Two aromatic side chains sat side by side on the surface of this target, a bacterial GIY-YIG domain-containing protein, with lysines, arginines and exposed backbone nearby. A binder faced an oily patch and its polar, positively charged surroundings all at once. The structures and binding effects described here were all computed, and none was measured.

Target sequence: MHKQPAVYILASKRNGTLYVGVTSDLPKRVWEHKNNLVEGFTKRYRIHILVWYELHNNMESAILREKRIKGWKRSWKLRLIESINRDWQDLYHSIVWLDSGFRPLASA

Starting minibinder, 79 residues: DIKALIKEFKSVGEKLAKGLRQLEEKGVDMDIIQDFVDKVFDLDEQFNAAVDAGDEAAMADLISQMEEVLAEIEAELAQ

Here is the predicted structure of the unmutated complex.
Amino acid sequence: MHKQPAVYILASKRNGTLYVGVTSDLPKRVWEHKNNLVEGFTKRYRIHILVWYELHNNMESAILREKRIKGWKRSWKLRLIESINRDWQDLYHSIVWLDSGFRPLASA
Amino acid sequence: DIKALIKEFKSVGEKLAKGLRQLEEKGVDMDIIQDFVDKVFDLDEQFNAAVDAGDEAAMADLISQMEEVLAEIEAELAQ
């Protein structure tokens, strides 16, 4: 469901600058970033690649996790990213597929 | 006025983005660049909140703080 809370990390490029965010609708939020619809510095500095995310059951949990990750050293954020995304692939394609809803659920 | 302050903040933001790209092109340590970027994200969030509150004094103060970050970036570029 597109209303699942999530914490996410955007990057400008492999080993680039990082942005940590939280949202109730990850596919929509990342789409907005990629289409320059989010006003602010991420737009001006072109931080658009989805390199990591974590789904949560509620916004409170996601917000607490986002605050913790924001306070981490860059090296810890890099380790987190590479634990699930060693090659810094843009994960946007895979979450857009999940948002379309029918490939995983329709197969079940 | 609020409109003029928003325009001024955006102008500083464009200069910051250019300066940060210049640091990247120079091969400056990404930890240093990330620290600048984190400061800018924090100030940007505060500016958006000040706009929502109509707080022109806070907006002007935050523009000043952004200009201080820009000066630090320019000092780093001069090394």

The binder's first two helices met over those aromatics, target Phe41 and Tyr45. The binder also began with a Phe41 of its own. Swaps always refer to the binder, and each step was compared with the parent sequence, the best design up to that point.

## Step 1: Valine and glutamine

A17V/F41Q ranked worse than the start. Binder Val17, on helix 1, added a contact with target Tyr45. On helix 2, the binder's Phe41 had rested against target Tyr19, Phe41, Thr42 and Ile47, whereas glutamine reached only the aromatics. A polar amide was probably a poor partner for those rings.

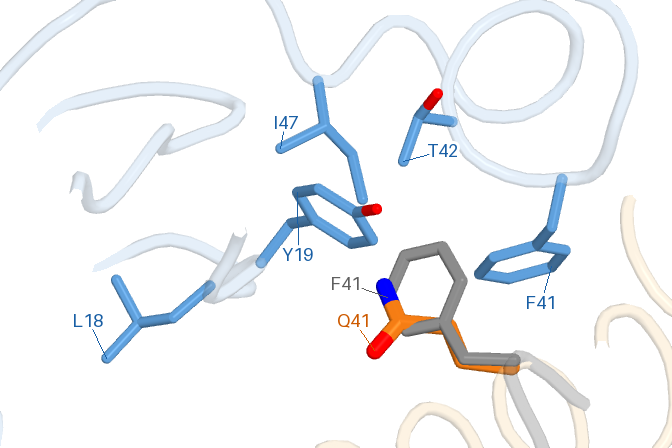
F41Q, with the old side chain gray, the new one orange, and target residues including Tyr19 and Phe41 blue. These views use one predicted model apiece and draw its polar contacts as dashes; a bond that most other predictions lack is treated as absent in the text.

## Step 2: Tryptophan at 41

The predicted effect of A17D/Q34M/F41W was strongly negative, and the binder could not be placed reliably. Each swap was a suspect: aspartate brought charge beside target Phe41, methionine could not reproduce binder Gln34's hydrogen bonds to target Arg74 and the Leu18 backbone, and tryptophan added bulk.

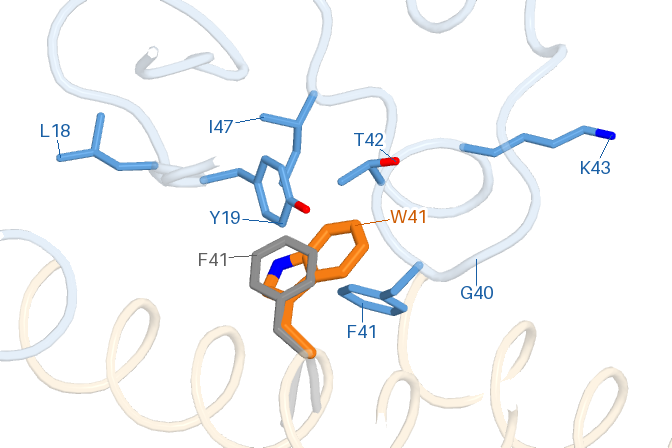
F41W laid onto the parent's pose, near target Tyr19, Phe41 and Ile47.

## Step 3: Along helix 2

I33E/F41I/E45V was predicted to bind worse. Binder Glu33 gained hydrogen bonds to target Thr17 and Tyr45, but Val45 gave up the salt bridge to target Lys70. Isoleucine still met target Tyr19 and Phe41, though its branched shape may have suited them less well.

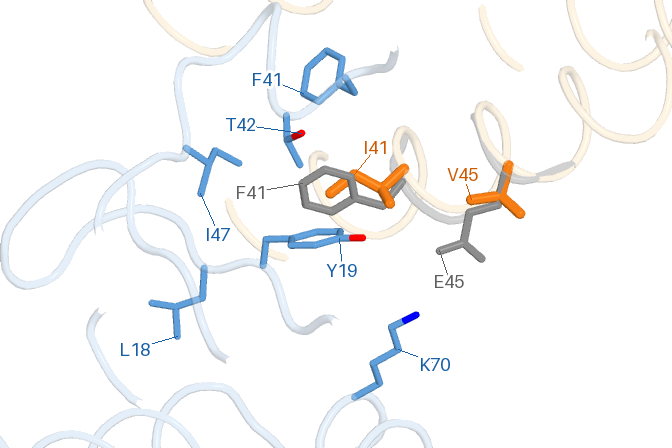
F41I/E45V with target Tyr19, Phe41 and Lys70.

## Step 4: A ring for glycine

G13Y/I33T left predicted affinity about the same, so the parent sequence stayed. Where glycine had only grazed the target, binder Tyr13 lay against target Gly40, Phe41 and Arg44, while binder position 33 remained peripheral. The extra contacts brought no evident net benefit.

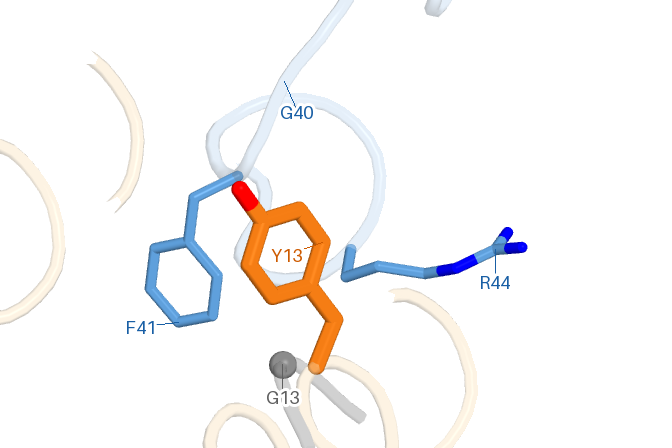
G13Y beside target Gly40, Phe41 and Arg44.

## Step 5: Two tyrosines

L20Y/F41Y ranked far worse, with no dependable binding geometry. In the parent sequence, binder Leu20 nestled against target Phe41 and Tyr45. Both swaps added bulk and a hydroxyl to largely nonpolar packing, which may have had room for neither.

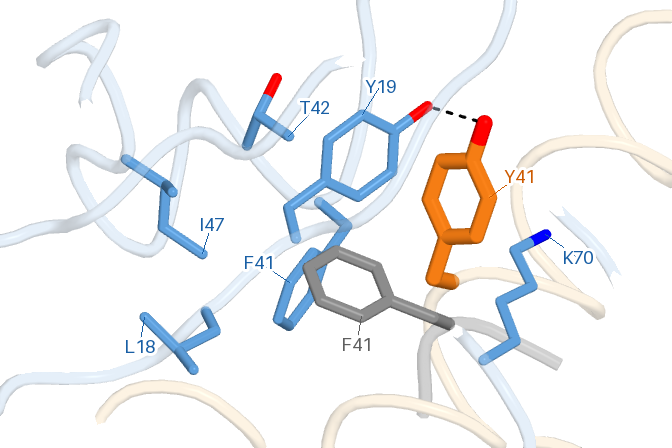
F41Y with target Tyr19, Phe41 and Lys70.

## Step 6: Arginine and tyrosine

Predicted affinity was much lower for E24R/F41Y, and its placement was uncertain. Binder Glu24 had formed a salt bridge with target Lys13 and a hydrogen bond with target Tyr45. Arginine would presumably repel that lysine, although the accompanying tyrosine could also have been responsible.

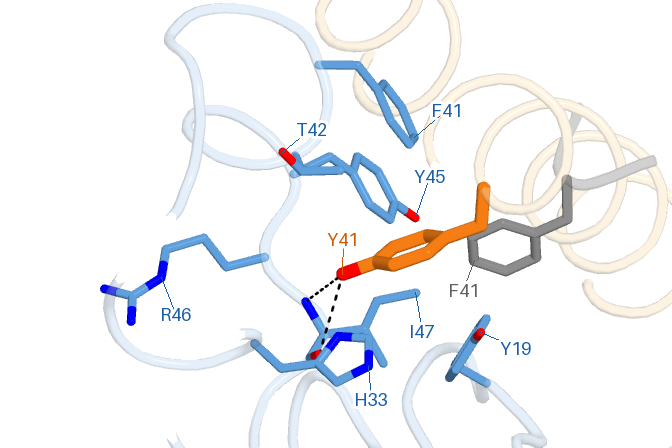
F41Y with target Tyr19, Phe41 and Tyr45.

## Step 7: Positions 24 and 30

E24D/M30Y had a large negative predicted effect and yielded no trustworthy complex. The shorter acid may have fallen short of target Lys13. A rigid ring may also have fitted poorly where the binder's flexible Met30 had lain along target Gly16, Thr17 and Arg74.

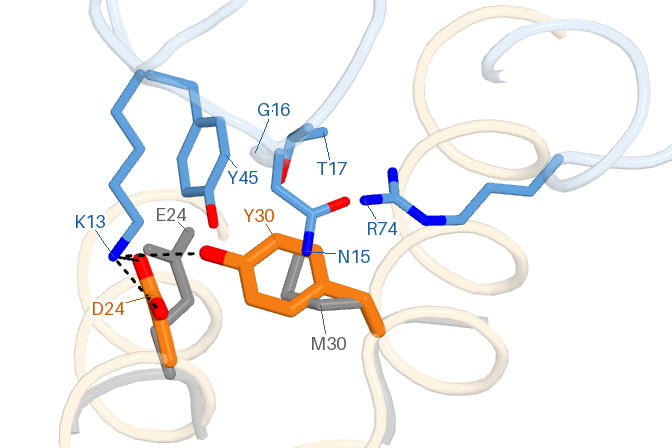
E24D/M30Y with target Lys13, Thr17, Tyr45 and Arg74.

## Step 8: Two tryptophans

K10W/G13W was predicted to bind far worse. Binder Lys10 had leaned on target Arg44, but the variant's contacts could not be established. Tyrosine at position 13 had been tolerated in step 4, so perhaps two larger rings, a helical turn apart, crowded this edge.

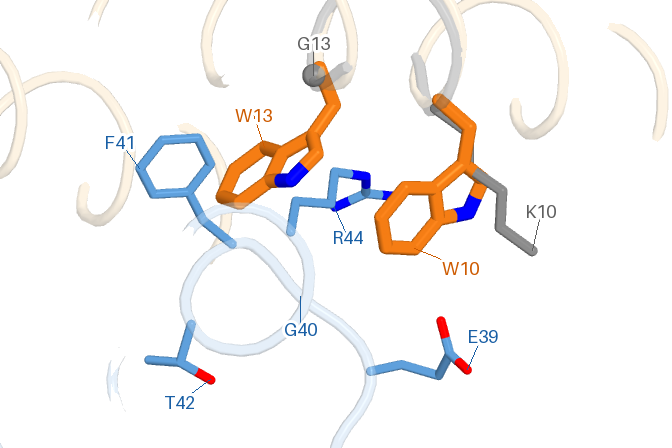
K10W/G13W laid onto the parent's pose, near target Gly40, Phe41 and Arg44.

## Step 9: Backbone partners

Q34Y/D44Q ranked far below the parent sequence and lacked a credible docked arrangement. Both original side chains had hydrogen-bonded to target backbone, binder Gln34 at Leu18 and binder Asp44 at Phe41. Such bonds demand precise geometry, which these swaps plausibly upset.

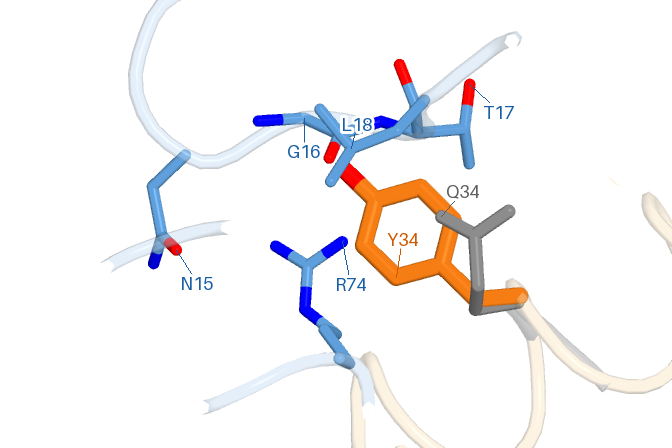
Q34Y laid onto the parent's pose, near target Leu18 and Arg74.

## Step 10: One shorter, one longer

V37A/D44E ranked better and became the parent sequence. Binder Glu44 kept the hydrogen bond to the backbone of target Phe41 and now also packed against that residue. Alanine largely withdrew from valine's contacts with target Thr17, Phe41 and Tyr45. Together, the swaps may have let helix 2 sit more comfortably, but neither was tested alone.

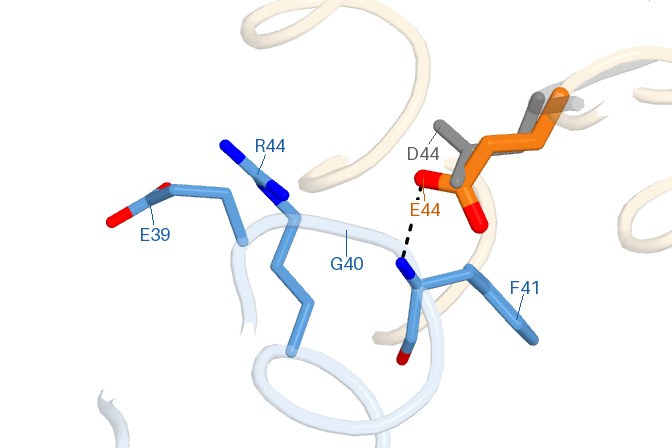
D44E beside target Gly40, Phe41 and Arg44.

## Step 11: Redistributing polarity

The predicted effect of E14Y/L20H/E44M was negative. Binder Tyr14 only brushed target Arg44, and His20 gained a hydrogen bond to target Thr17 while leaving target Phe41. Methionine lost the acid's backbone hydrogen bond, and the salt bridge to target Lys13 also disappeared. These losses probably outweighed the gains.

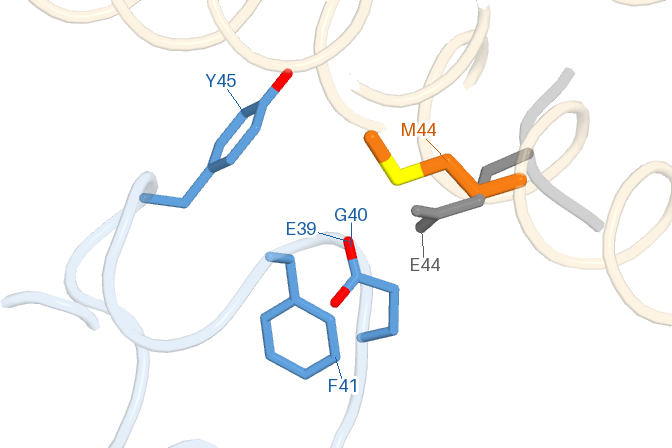
E44M with target Gly40, Phe41 and Tyr45.

## Step 12: Hydrophobic neighbors

V40I/F41M was predicted to bind better, and both swaps were carried forward. Binder Ile40 stayed against target Phe41, while Met41 met target Tyr19 and Phe41. Glutamine and isoleucine had reached those same rings, so methionine's mix of flexibility and nonpolar character may have mattered, as may Ile40's extra carbon. Binder Leu20 and Arg21 also gained backbone hydrogen bonds to target Tyr45.

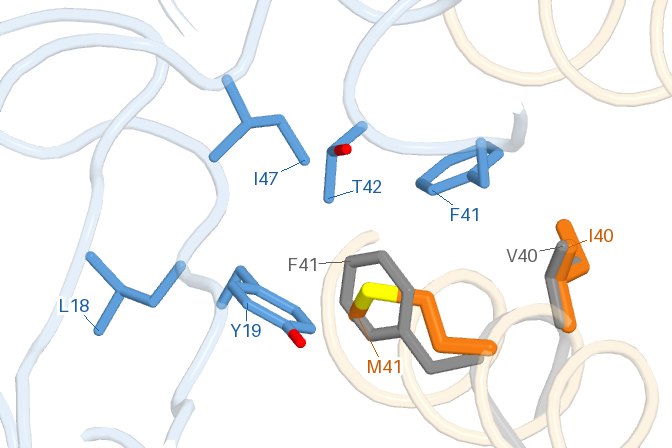
V40I/F41M with target Tyr19, Phe41 and Thr42.

## Step 13: Two leucines

K10L/I33L lowered predicted affinity. Binder position 10 remained at the fringe of target Arg44, and Leu33 lost isoleucine's faint contacts with target Thr17 and Tyr45. Binder Arg21's backbone hydrogen bond to Tyr45 also went, but the contacts offered no clear explanation.

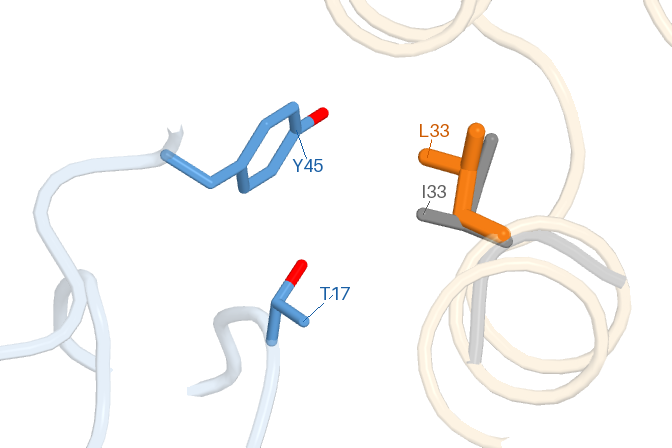
I33L near target Thr17 and Tyr45.

## Step 14: Valine and leucine

L20V/E44L ranked far worse, leaving the binding mode unresolved. Valine had less reach toward the target's aromatic pair. Leucine could supply neither binder Glu44's hydrogen bond to target backbone nor the salt bridge it now made with target Arg44. Either change could have been costly.

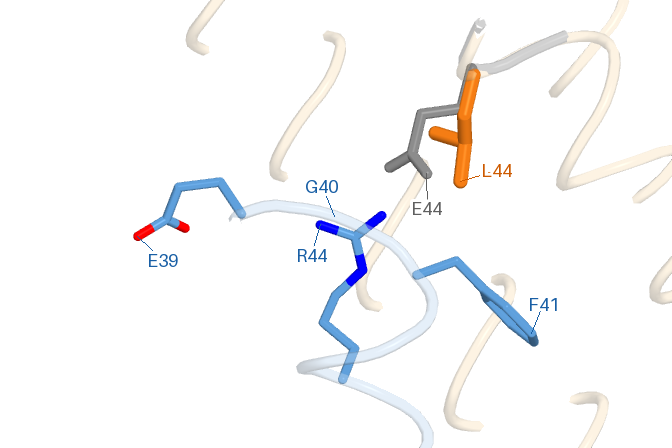
E44L laid onto the parent's pose, near target Gly40, Phe41 and Arg44.

## Step 15: Two glutamates

For L20E/D38E, predicted affinity was much lower. Yet the contacts changed little: binder Glu38 preserved a salt bridge to target Lys77, and Glu20 still lay against target Phe41 and Tyr45. The likely penalty was stripping water from a carboxylate to press it against aromatic rings.

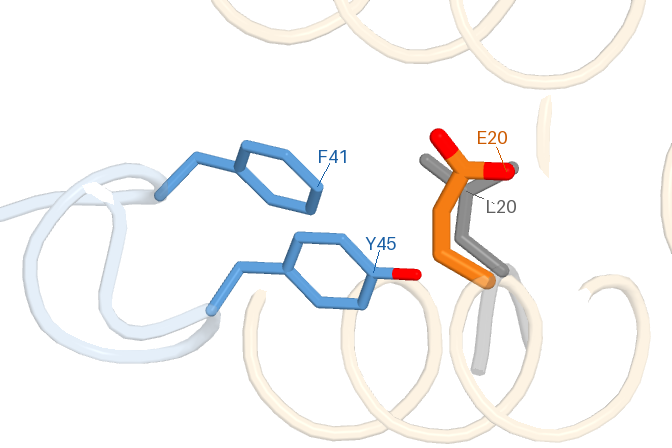
L20E beside target Phe41 and Tyr45.

## Step 16: Lysine and glutamine

E14K/M30Q had a strongly negative predicted effect. Binder Lys14 put positive charge near target Arg44, which lost its salbridge partner, binder Glu44. Gln30 traded methionine's contact with target Gly16 for a hydrogen bond to Thr17. Repulsion was a plausible cause, though lost nonpolar packing could have contributed.

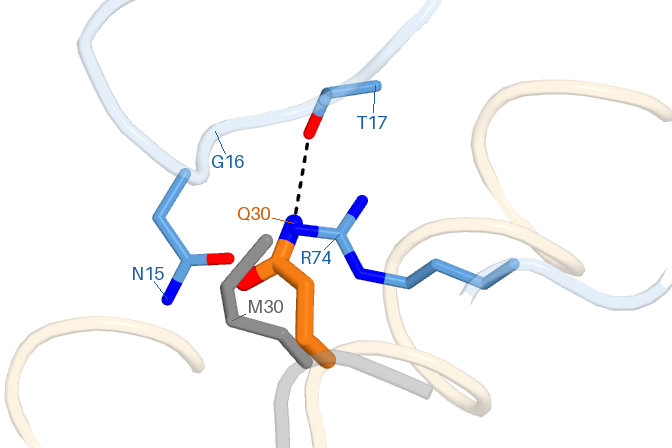
M30Q with target Gly16, Thr17 and Arg74.

## Step 17: Away from the interface

D1S/I6K/M66Q raised predicted affinity and became the parent sequence. These positions, at the binder's N terminus and in helices 1 and 3, made no lasting target contact before or after. Binder Ala17 regained contact with target Phe41, but any benefit from the swaps was presumably indirect.

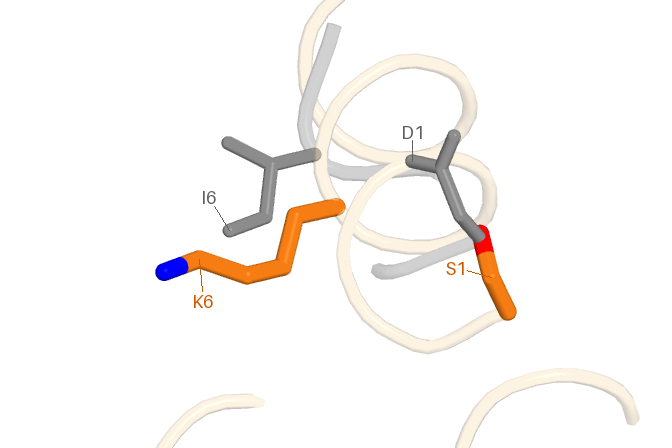
D1S/I6K, with no target residue close enough to be drawn.

## Step 18: Tyrosine and methionine

R21Y/Q66M was predicted to bind worse. Binder Tyr21 still touched target Tyr45 but lacked the hydrogen bonds that Arg21 had made to it and to the backbone of target Arg44. That loss may explain the result, although restoring the distant methionine could also have mattered.

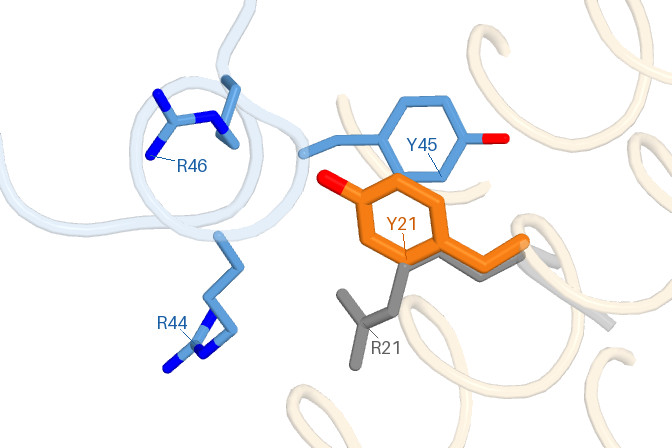
R21Y near target Arg44, Tyr45 and Arg46.

## Step 19: Positions 30, 40 and 44

M30G/I40T/E44Q ranked far worse. Glycine removed most of methionine's contact with target Gly16 and Arg74, and threonine brought a polar side chain against target Phe41. Binder Gln44 hydrogen-bonded to target Arg44 but lost both the salt bridge and the backbone bond. All three swaps may have contributed.

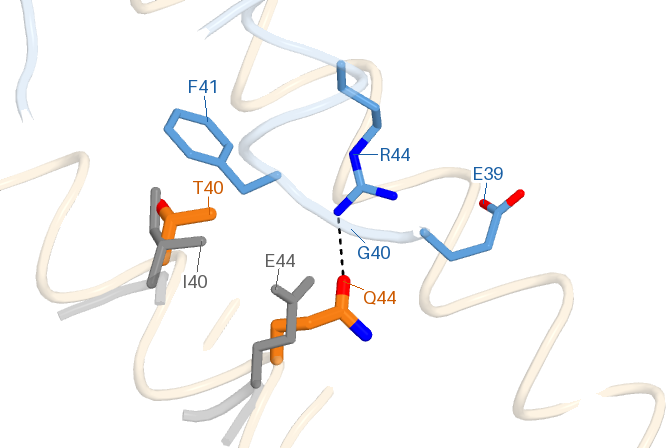
I40T/E44Q with target Gly40, Phe41 and Arg44.

## What the predictions favored

The best design came from step 17. It carried D1S/I6K/V37A/V40I/F41M/D44E/M66Q and ranked far better than the start, with a confidently predicted interface.

Final sequence: SIKALKKEFKSVGEKLAKGLRQLEEKGVDMDIIQDFADKIMDLEEQFNAAVDAGDEAAMADLISQQEEVLAEIEAELAQ

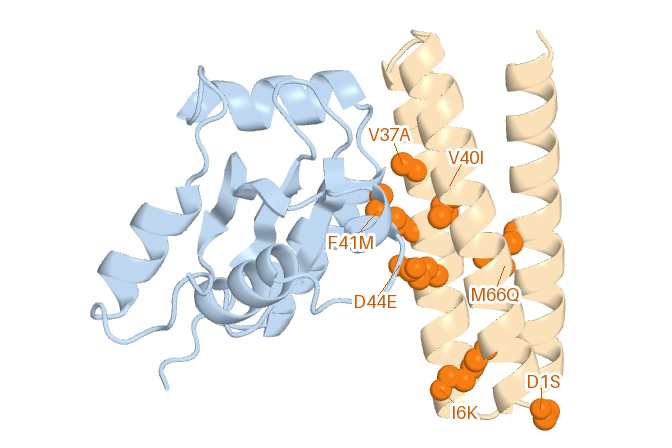
The final complex, with the target pale blue, the binder pale orange and side chains that differ from the start as orange spheres.

The predictions favored a nonpolar binder face of modestly sized side chains. Binder Ala17, Leu20, Ala37, Ile40 and Met41 surrounded target Phe41, with Leu20 also reaching target Tyr45 and Met41 reaching target Tyr19.

Around that center, they favored acids facing the target's positive charges: binder Glu24 with Lys13, Asp38 with Lys77, Glu44 with Arg44, and Glu45 with Lys70. Binder Arg21, Gln34 and Glu44 hydrogen-bonded to target backbone, while Met30 covered target Gly16 and Arg74.

Because swaps always came in groups, lessons about single positions remained inferences. Still, every variant that replaced binder Leu20, Glu24 or Met30, or removed the acid at 44, ranked worse. The predictions also argued against charge on the aromatic patch, rings larger than phenylalanine at binder position 41, and a lysine at position 14 facing target Arg44.